Designing a minibinder against a bacterial Nudix hydrolase

The surface that the binder covers on this bacterial Nudix hydrolase domain-containing protein is built from several strands and the loops and helices around them. It mixes aromatic and aliphatic side chains with charges of both signs.

The target sequence is: MTIGRFYAGIAALIWSPKTKQYLLLRRSAQKDFAPGAWECVTGRVDQGEGFEDALRREVREELGVDVQIEHILGTTHFYRGDPAFENELVGVIYLCSLSNPSSIHIGPEHSEFRWLSAQQSLDLLSAPDPSTRWARRVIERAEAIRLMLPANLVKFQSRTGFELG

The starting binder, 76 residues long, is: SQEDLMGLFGSPRSMKRSIIRMAKKIARQAEKDGDYKFAKRMWKMAKEIAEKELNYEQLLALERRVDRIYDDYMLR

The two are predicted to dock like this:
Amino acid sequence: MTIGRFYAGIAALIWSPKTKQYLLLRRSAQKDFAPGAWECVTGRVDQGEGFEDALRREVREELGVDVQIEHILGTTHFYRGDPAFENELVGVIYLCSLSNPSSIHIGPEHSEFRWLSAQQSLDLLSAPDPSTRWARRVIERAEAIRLMLPANLVKFQSRTGFELG
Amino acid sequence: SQEDLMGLFGSPRSMKRSIIRMAKKIARQAEKDGDYKFAKRMWKMAKEIAEKELNYEQLLALERRVDRIYDDYMLR
Repeated sequence: MTIGRFYAGIAALIWSPKTKQYLLLRRSAQKDFAPGAWECVTGRVDQGEGFEDALRREVREELGVDVQIEHILGTTHFYRGDPAFENELVGVIYLCSLSNPSSIHIGPEHSEFRWLSAQQSLDLLSAPDPSTRWARRVIERAEAIRLMLPANLVKFQSRTGFELG
Repeated sequence: SQEDLMGLFGSPRSMKRSIIRMAKKIARQAEKDGDYKFAKRMWKMAKEIAEKELNYEQLLALERRVDRIYDDYMLR
């Protein structure tokens, strides 16, 4: 009997409530995969780690900042390559806020970053490759959800988080 | 083509960093438990991994090995 295995992942789409812009990052030219592509912060959850701890760790490593976790945008499932146990991932996508957009300090994984409106983000994310289309869906979902969320729910979720232990 | 999705939720560099973090986590727990010989071996493993250039297959094999060590030590 084979026990099912999955990698667990997180994605952080970071936005500035002040300017109503989303943060997109451009992959470095030295990257093995999709050099020059635009993305949000993504990463894997370590063994013994929860989703929110993994998210904060990844954002600190890649951007040098702490963010507020605002909402769960959705979940994802895909194979990182061919369909095989070794490639299967499930993940959670979060909307996060950063009050000081100028505090970003990108690491070597990315060559640049931009703060973009929803429309500017969608224009930038127009390439047909699967990872760009995925990022595009994340922006579309974030914009729709963000406009529908009651302020008191956002405040409650930001204070309490989503981790129930 | 299939590598188009390799960067989502874990590039080879990100995998390498994750493996190093796990080895260090085990090392720190071993120090807490007073198992200093085991802790020293795990710190050495973390350092050696950091210094190597590893392809995807090597990273998968190493990840499985560190996961087994974690299971044996941290979950017992």

Every verdict on binding here comes from prediction, with structures and outcomes alike computed rather than measured. Each variant adds mutations to the incumbent, the best binder so far, and is judged against it.

The starting design has no reliable placement on the target, so its loop residue Met6 has no partners we can name. What does Met6Arg do? It brings a predicted gain and becomes the incumbent. Arg6 rests against the target's Phe33, Arg80 and Gly81. Its long side chain may help anchor the loop, although without a starting pose the cause is hard to establish.

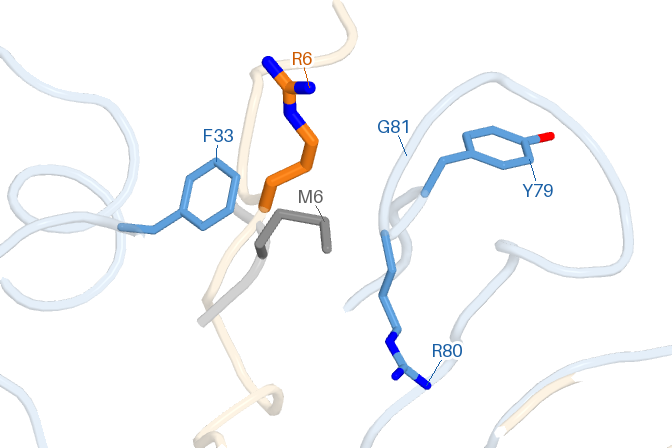
Met6Arg, with the old side chain in gray, the new one in orange, and target residues Phe33, Tyr79, Arg80 and Gly81 in blue. Each close-up shows one of several predicted models, with close polar atoms joined by dashes; the text goes by what most predictions agree on, which may be fewer bonds.

In the binder's first helix, Arg13 lies against the target's Pro108 and Glu109. How does Arg13Tyr fare? The result is a predicted gain, and the mutation is kept. Tyr13 has the same partners, so perhaps its ring simply fits better against proline. Elsewhere, binder Ser18 gains a hydrogen bond to target Arg44, while binder Ser11 loses one to target Glu109.

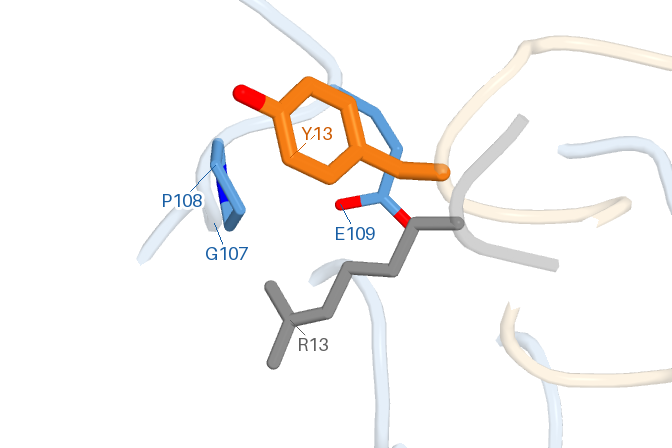
Arg13Tyr beside target residues Gly107, Pro108 and Glu109.

What about Gln2Asn/Gly10Asp/Ser14Lys/Tyr70Trp? In the binder's opening loop, Gln2 has no lasting contact and Gly10 grazes target Arg27. Ser14, in the first helix, brushes target Thr42, Gly43, Glu58, Glu62 and Glu109, and Tyr70, in the third, leans on target Gln47.

Together they give a predicted gain, and all four carry forward. Asp10 forms salt bridges with target Arg44 and Arg80. Lys14 bridges to target Glu62 and Glu109 and hydrogen bonds to the Thr42 backbone, though it lies near the target's positive Lys31. Asn2 stays free, and Trp70 keeps the Gln47 contact. The new charge pairs are a plausible cause, but this variant cannot apportion credit.

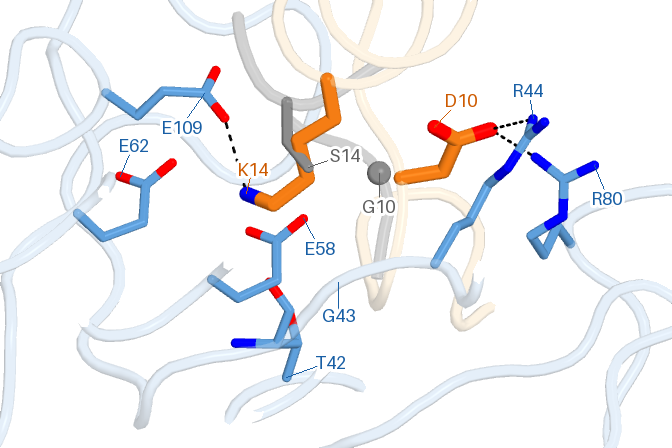
Ser14Lys and Gly10Asp among target residues including Thr42, Arg44, Glu62, Arg80 and Glu109.

The binder's loop residue Leu8 nestles against target Phe78 and Trp134. What follows from Leu8Pro? A large predicted loss follows, and the incumbent stands. Pro8 makes a backbone hydrogen bond to target Thr42, but binder Phe9 loses its own, and position 8 leaves both aromatic rings. Proline probably lacks the reach of leucine and may also constrain the loop.

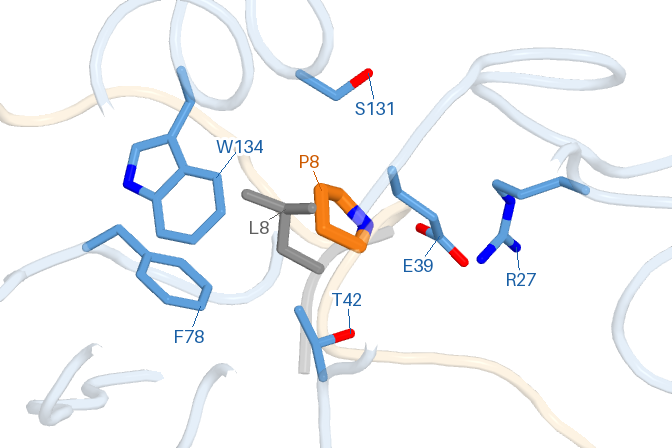
Leu8Pro with target residues including Thr42, Phe78 and Trp134.

On the binder's third helix, Leu60 only skims target Tyr7. Does Leu60Asp matter? The prediction is essentially unchanged, so leucine stays. Asp60 finds no steady partner, which suggests that neither side chain contributes much in this setting.

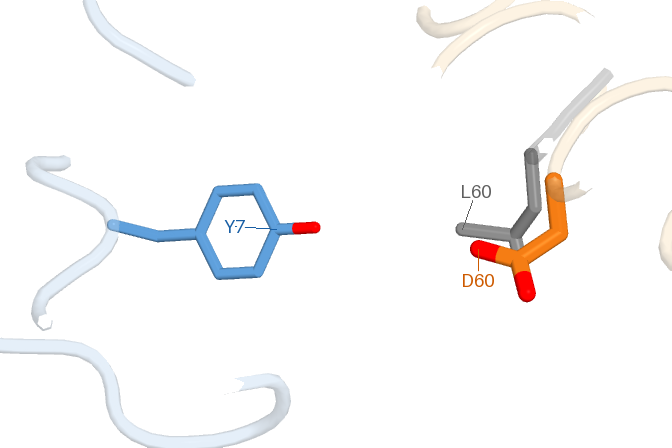
Leu60Asp near target Tyr7.

And Ile20Val, at a first-helix position with no persistent target contact? Predicted binding holds about level, and the mutation is set aside. Val20 does not engage the target either, so trimming the side chain presumably matters little to the interface.

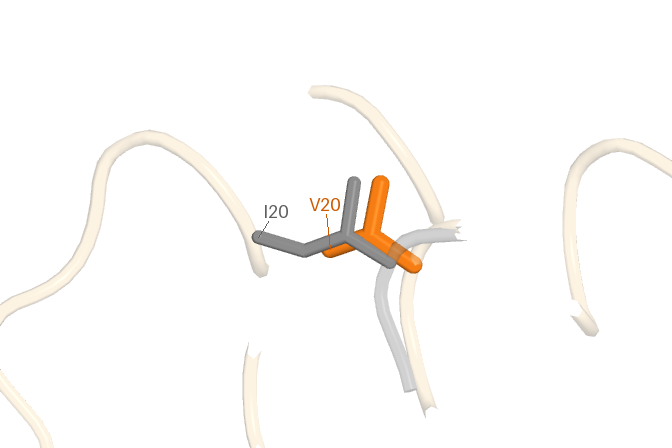
Ile20Val, with no target residue close enough to be drawn.

Back in the binder's loop, Asp4 lightly touches target Pro130. What comes of lengthening it with Asp4Glu? There is no clear predicted gain or loss, and Asp4 remains. Glu4 settles against Pro130 but approaches the target's negative Asp129. Binder Glu3 loses salt bridges to target Arg133 and Arg137, and binder Leu5 leaves target Trp134. These costs may cancel the added packing.

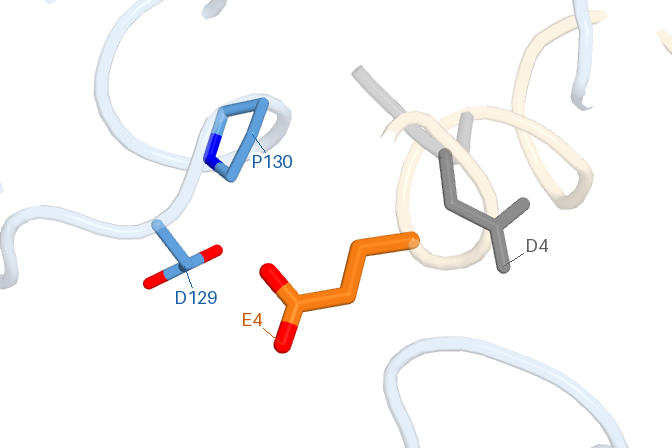
Asp4Glu near target Asp129 and Pro130, with the old binder laid onto the new pose.

The binder's Asp10 holds salt bridges to target Arg44 and Arg80, while Asp67 in its third helix just reaches target Gln47. Where does Asp10Trp/Asp67Leu take us? It yields a predicted gain and a new incumbent. Trp10 lies against target Tyr7, Arg44, Phe78, Arg80 and Leu89, and Leu67 against target Tyr7 and Gln47. Broader nonpolar burial seems to outweigh the lost charge pairs, though neither mutation is tested alone. Notice that an arginine offers a flat group and a hydrocarbon stem to pack against, as well as a charge.

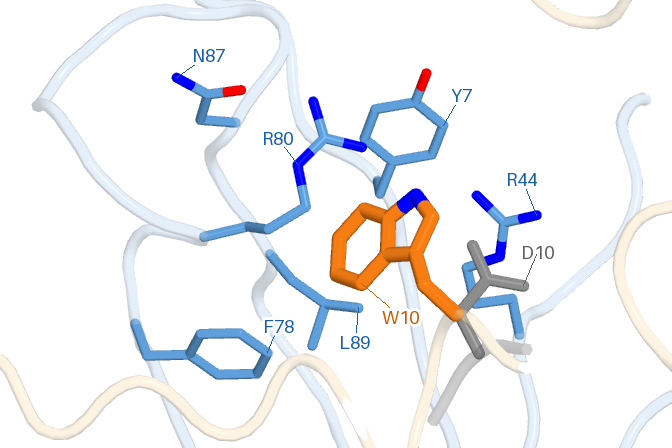
Asp10Trp among target residues Tyr7, Arg44, Phe78, Arg80, Asn87 and Leu89.

Binder Lys14 now hydrogen bonds to the target's Thr42 backbone, pairs with its Glu62 and touches its Glu109. What if Lys14Ser restores the starting residue? The predicted loss is large, so lysine is retained. Ser14 makes only a backbone hydrogen bond to Glu109. This single change shows that Lys14 matters in the incumbent, probably because it carries a positive charge far enough to reach the acidic cluster.

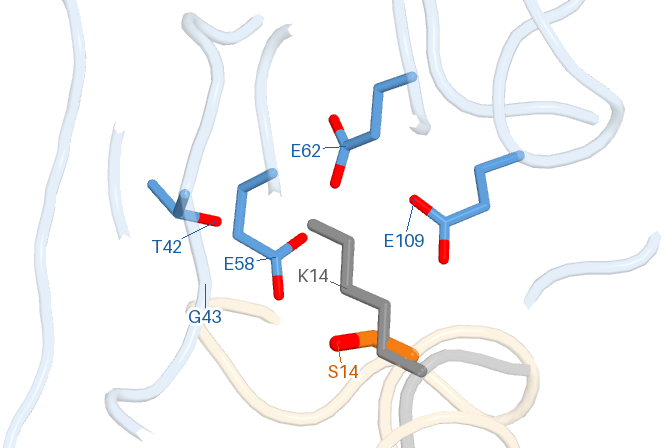
Lys14Ser with target residues Thr42, Gly43, Glu58, Glu62 and Glu109.

How would you judge Ser11Asp/Arg21His/Lys25Asp/Tyr56Val? The loop's Ser11 hydrogen bonds to target Glu109. In the first helix, Arg21 bridges to target Asp46 and Glu61 while lying against the like-charged target Arg57, and Lys25 also pairs with Asp46. In the third, Tyr56 rests on target Phe33.

This variant suffers a large predicted loss and is dropped. It has no trustworthy pose, so new contacts cannot be read. Placing aspartates beside target carboxylates likely causes repulsion, but no single mutation can be blamed.

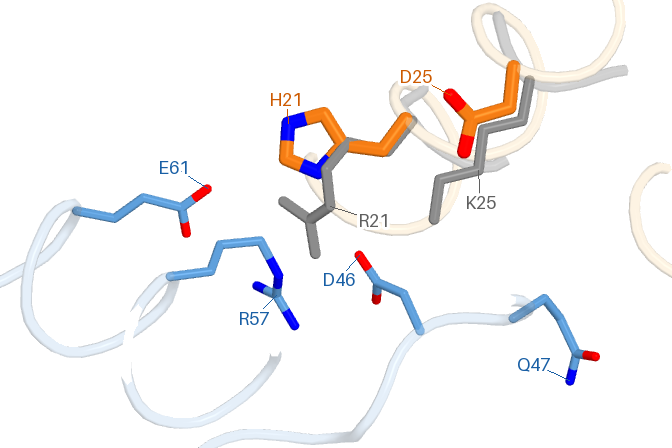
Arg21His and Lys25Asp with target residues Asp46, Gln47, Arg57 and Glu61.

With binder Tyr13 against target Pro108 and Glu109, and binder Arg21 bridging target Asp46 and Glu61, what does Tyr13Phe/Arg21Thr bring? It brings a large predicted loss, and neither change is kept. Phe13 preserves the ring's contacts, whereas Thr21 scarcely reaches Asp46. The missing salt bridges are the likelier cause, though a role for the tyrosine hydroxyl is not excluded.

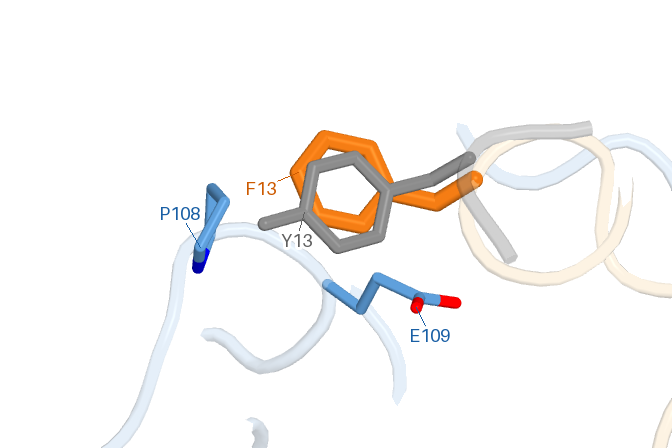
Tyr13Phe beside target Pro108 and Glu109.

Glu63, in the binder's third helix, lies against target Tyr7, hydrogen bonds to it and pairs with target Arg44. How does Glu63Asp compare? It comes out as a predicted loss, leaving the incumbent in place. Asp63 keeps both polar interactions but gives up the packing against Tyr7, and contacts shift along the binder's loop. The shorter side chain may force a less comfortable fit.

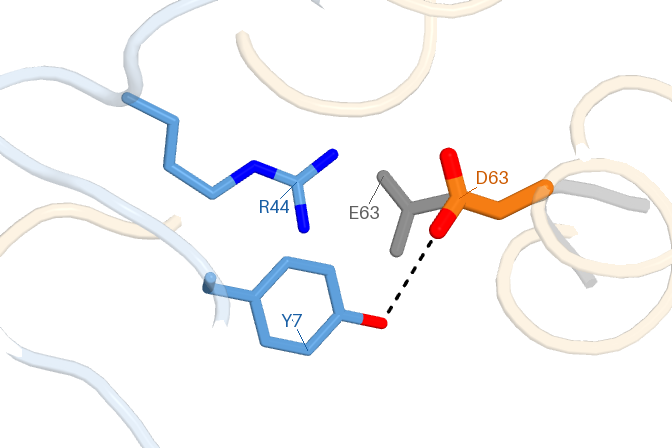
Glu63Asp with target Tyr7 and Arg44.

The binder's Arg6 still sits against target Phe33 and Arg80. What happens with Arg6Leu? We see a predicted loss, and arginine stays. Leu6 touches the same residues, so its own contacts do not explain the result. The surrounding loop may be less well seated, since binder Glu3, Asp4 and Leu8 lose contacts with target Arg133, Gly81 and Glu39, respectively.

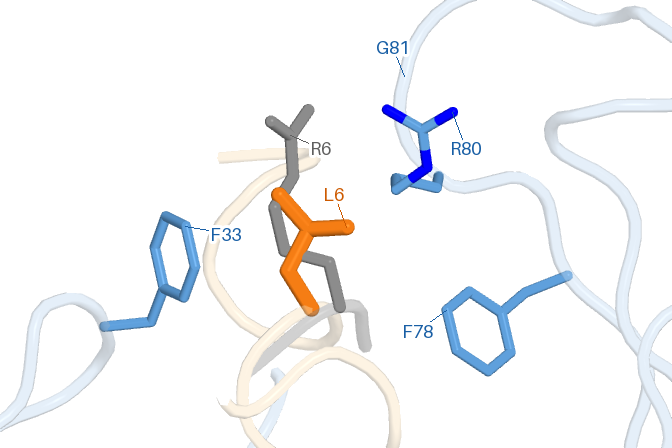
Arg6Leu with target residues Phe33, Phe78, Arg80 and Gly81.

In the present incumbent, Leu60 leans on target Arg80. What does Leu60Asp do here? This time it gives a predicted gain and is adopted. Asp60 forms a salt bridge with Arg80. Binder Tyr56 also hydrogen bonds to that arginine, and binder Arg64 meets target Glu86, although binder Glu63 loses its hydrogen bond to target Tyr7. The same mutation was neutral before Asp10Trp/Asp67Leu, which apparently brought a charged partner within reach.

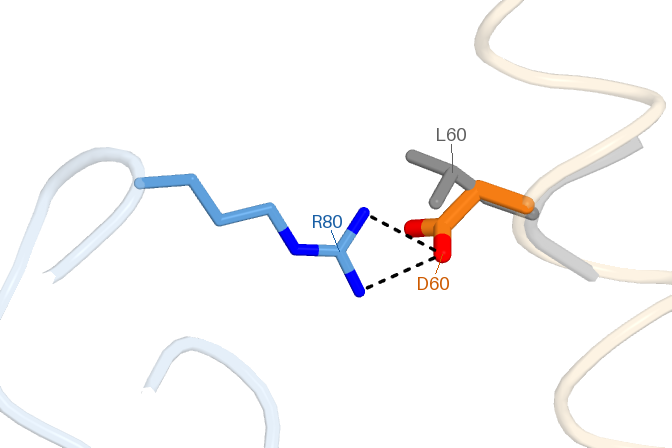
Leu60Asp beside target Arg80.

What should we expect from Leu8Arg/Pro12Phe/Met15Trp/Trp70Ser? Leu8 contacts target Glu39, Thr42, Ser131 and Trp134. In the first helix, Pro12 rests on target Asp32 and Met15 grazes target Arg44, while Trp70 in the third lies on target Gln47.

The answer is a large predicted loss, and the incumbent holds. Arg8 keeps its contacts with Thr42 and Trp134 but no longer packs against Glu39 or Ser131. Phe12 spreads over target Lys31, Asp32 and Phe33, Trp15 makes only glancing contact, and Ser70 loses the target. Lost packing at positions 8 and 70 may be responsible, but the four effects cannot be separated.

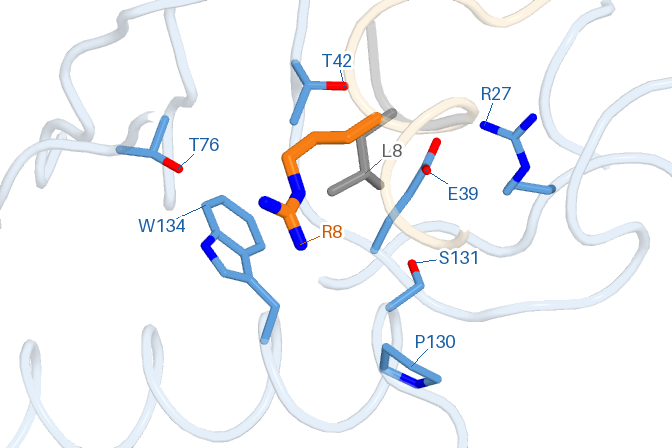
Leu8Arg among target residues including Glu39, Thr42, Ser131 and Trp134.

The best design overall therefore carries Gln2Asn/Met6Arg/Gly10Trp/Arg13Tyr/Ser14Lys/Leu60Asp/Asp67Leu/Tyr70Trp. It shows a large predicted gain over the start, and its interface is modelled with confidence.

Its sequence is: SNEDLRGLFWSPYKMKRSIIRMAKKIARQAEKDGDYKFAKRMWKMAKEIAEKELNYEQLDALERRVLRIWDDYMLR

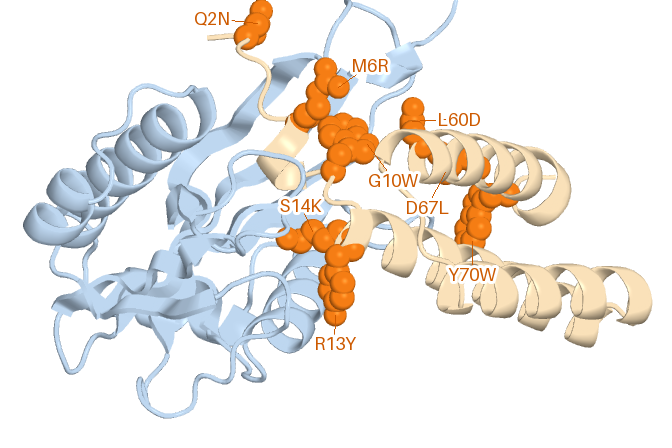
The whole final complex, with the target in pale blue, the binder in pale orange, and side chains that differ from the start as orange spheres.

So what does this target want from a binder? The predictions favor a loop with bulky hydrophobic residues, Leu8, Phe9 and Trp10, covering the target's Tyr7, Phe78, Leu89 and Trp134, with arginine preferred at binder position 6. In the first helix, they favor tyrosine at 13 against target Pro108, and long positive side chains at 14 and probably 21, facing the target's acidic residues. In the third helix, they favor Asp60 and Glu63 opposite target Arg80 and Arg44, with Leu67 and Trp70 plausibly helping by covering target Gln47.

They disfavor proline at binder position 8, shortening at 14 or 63, and probably acidic residues facing target Asp46 or Glu109. They also suggest that a charge helps only when its partner is within reach, so a neutral mutation can deserve another try once the interface around it has changed.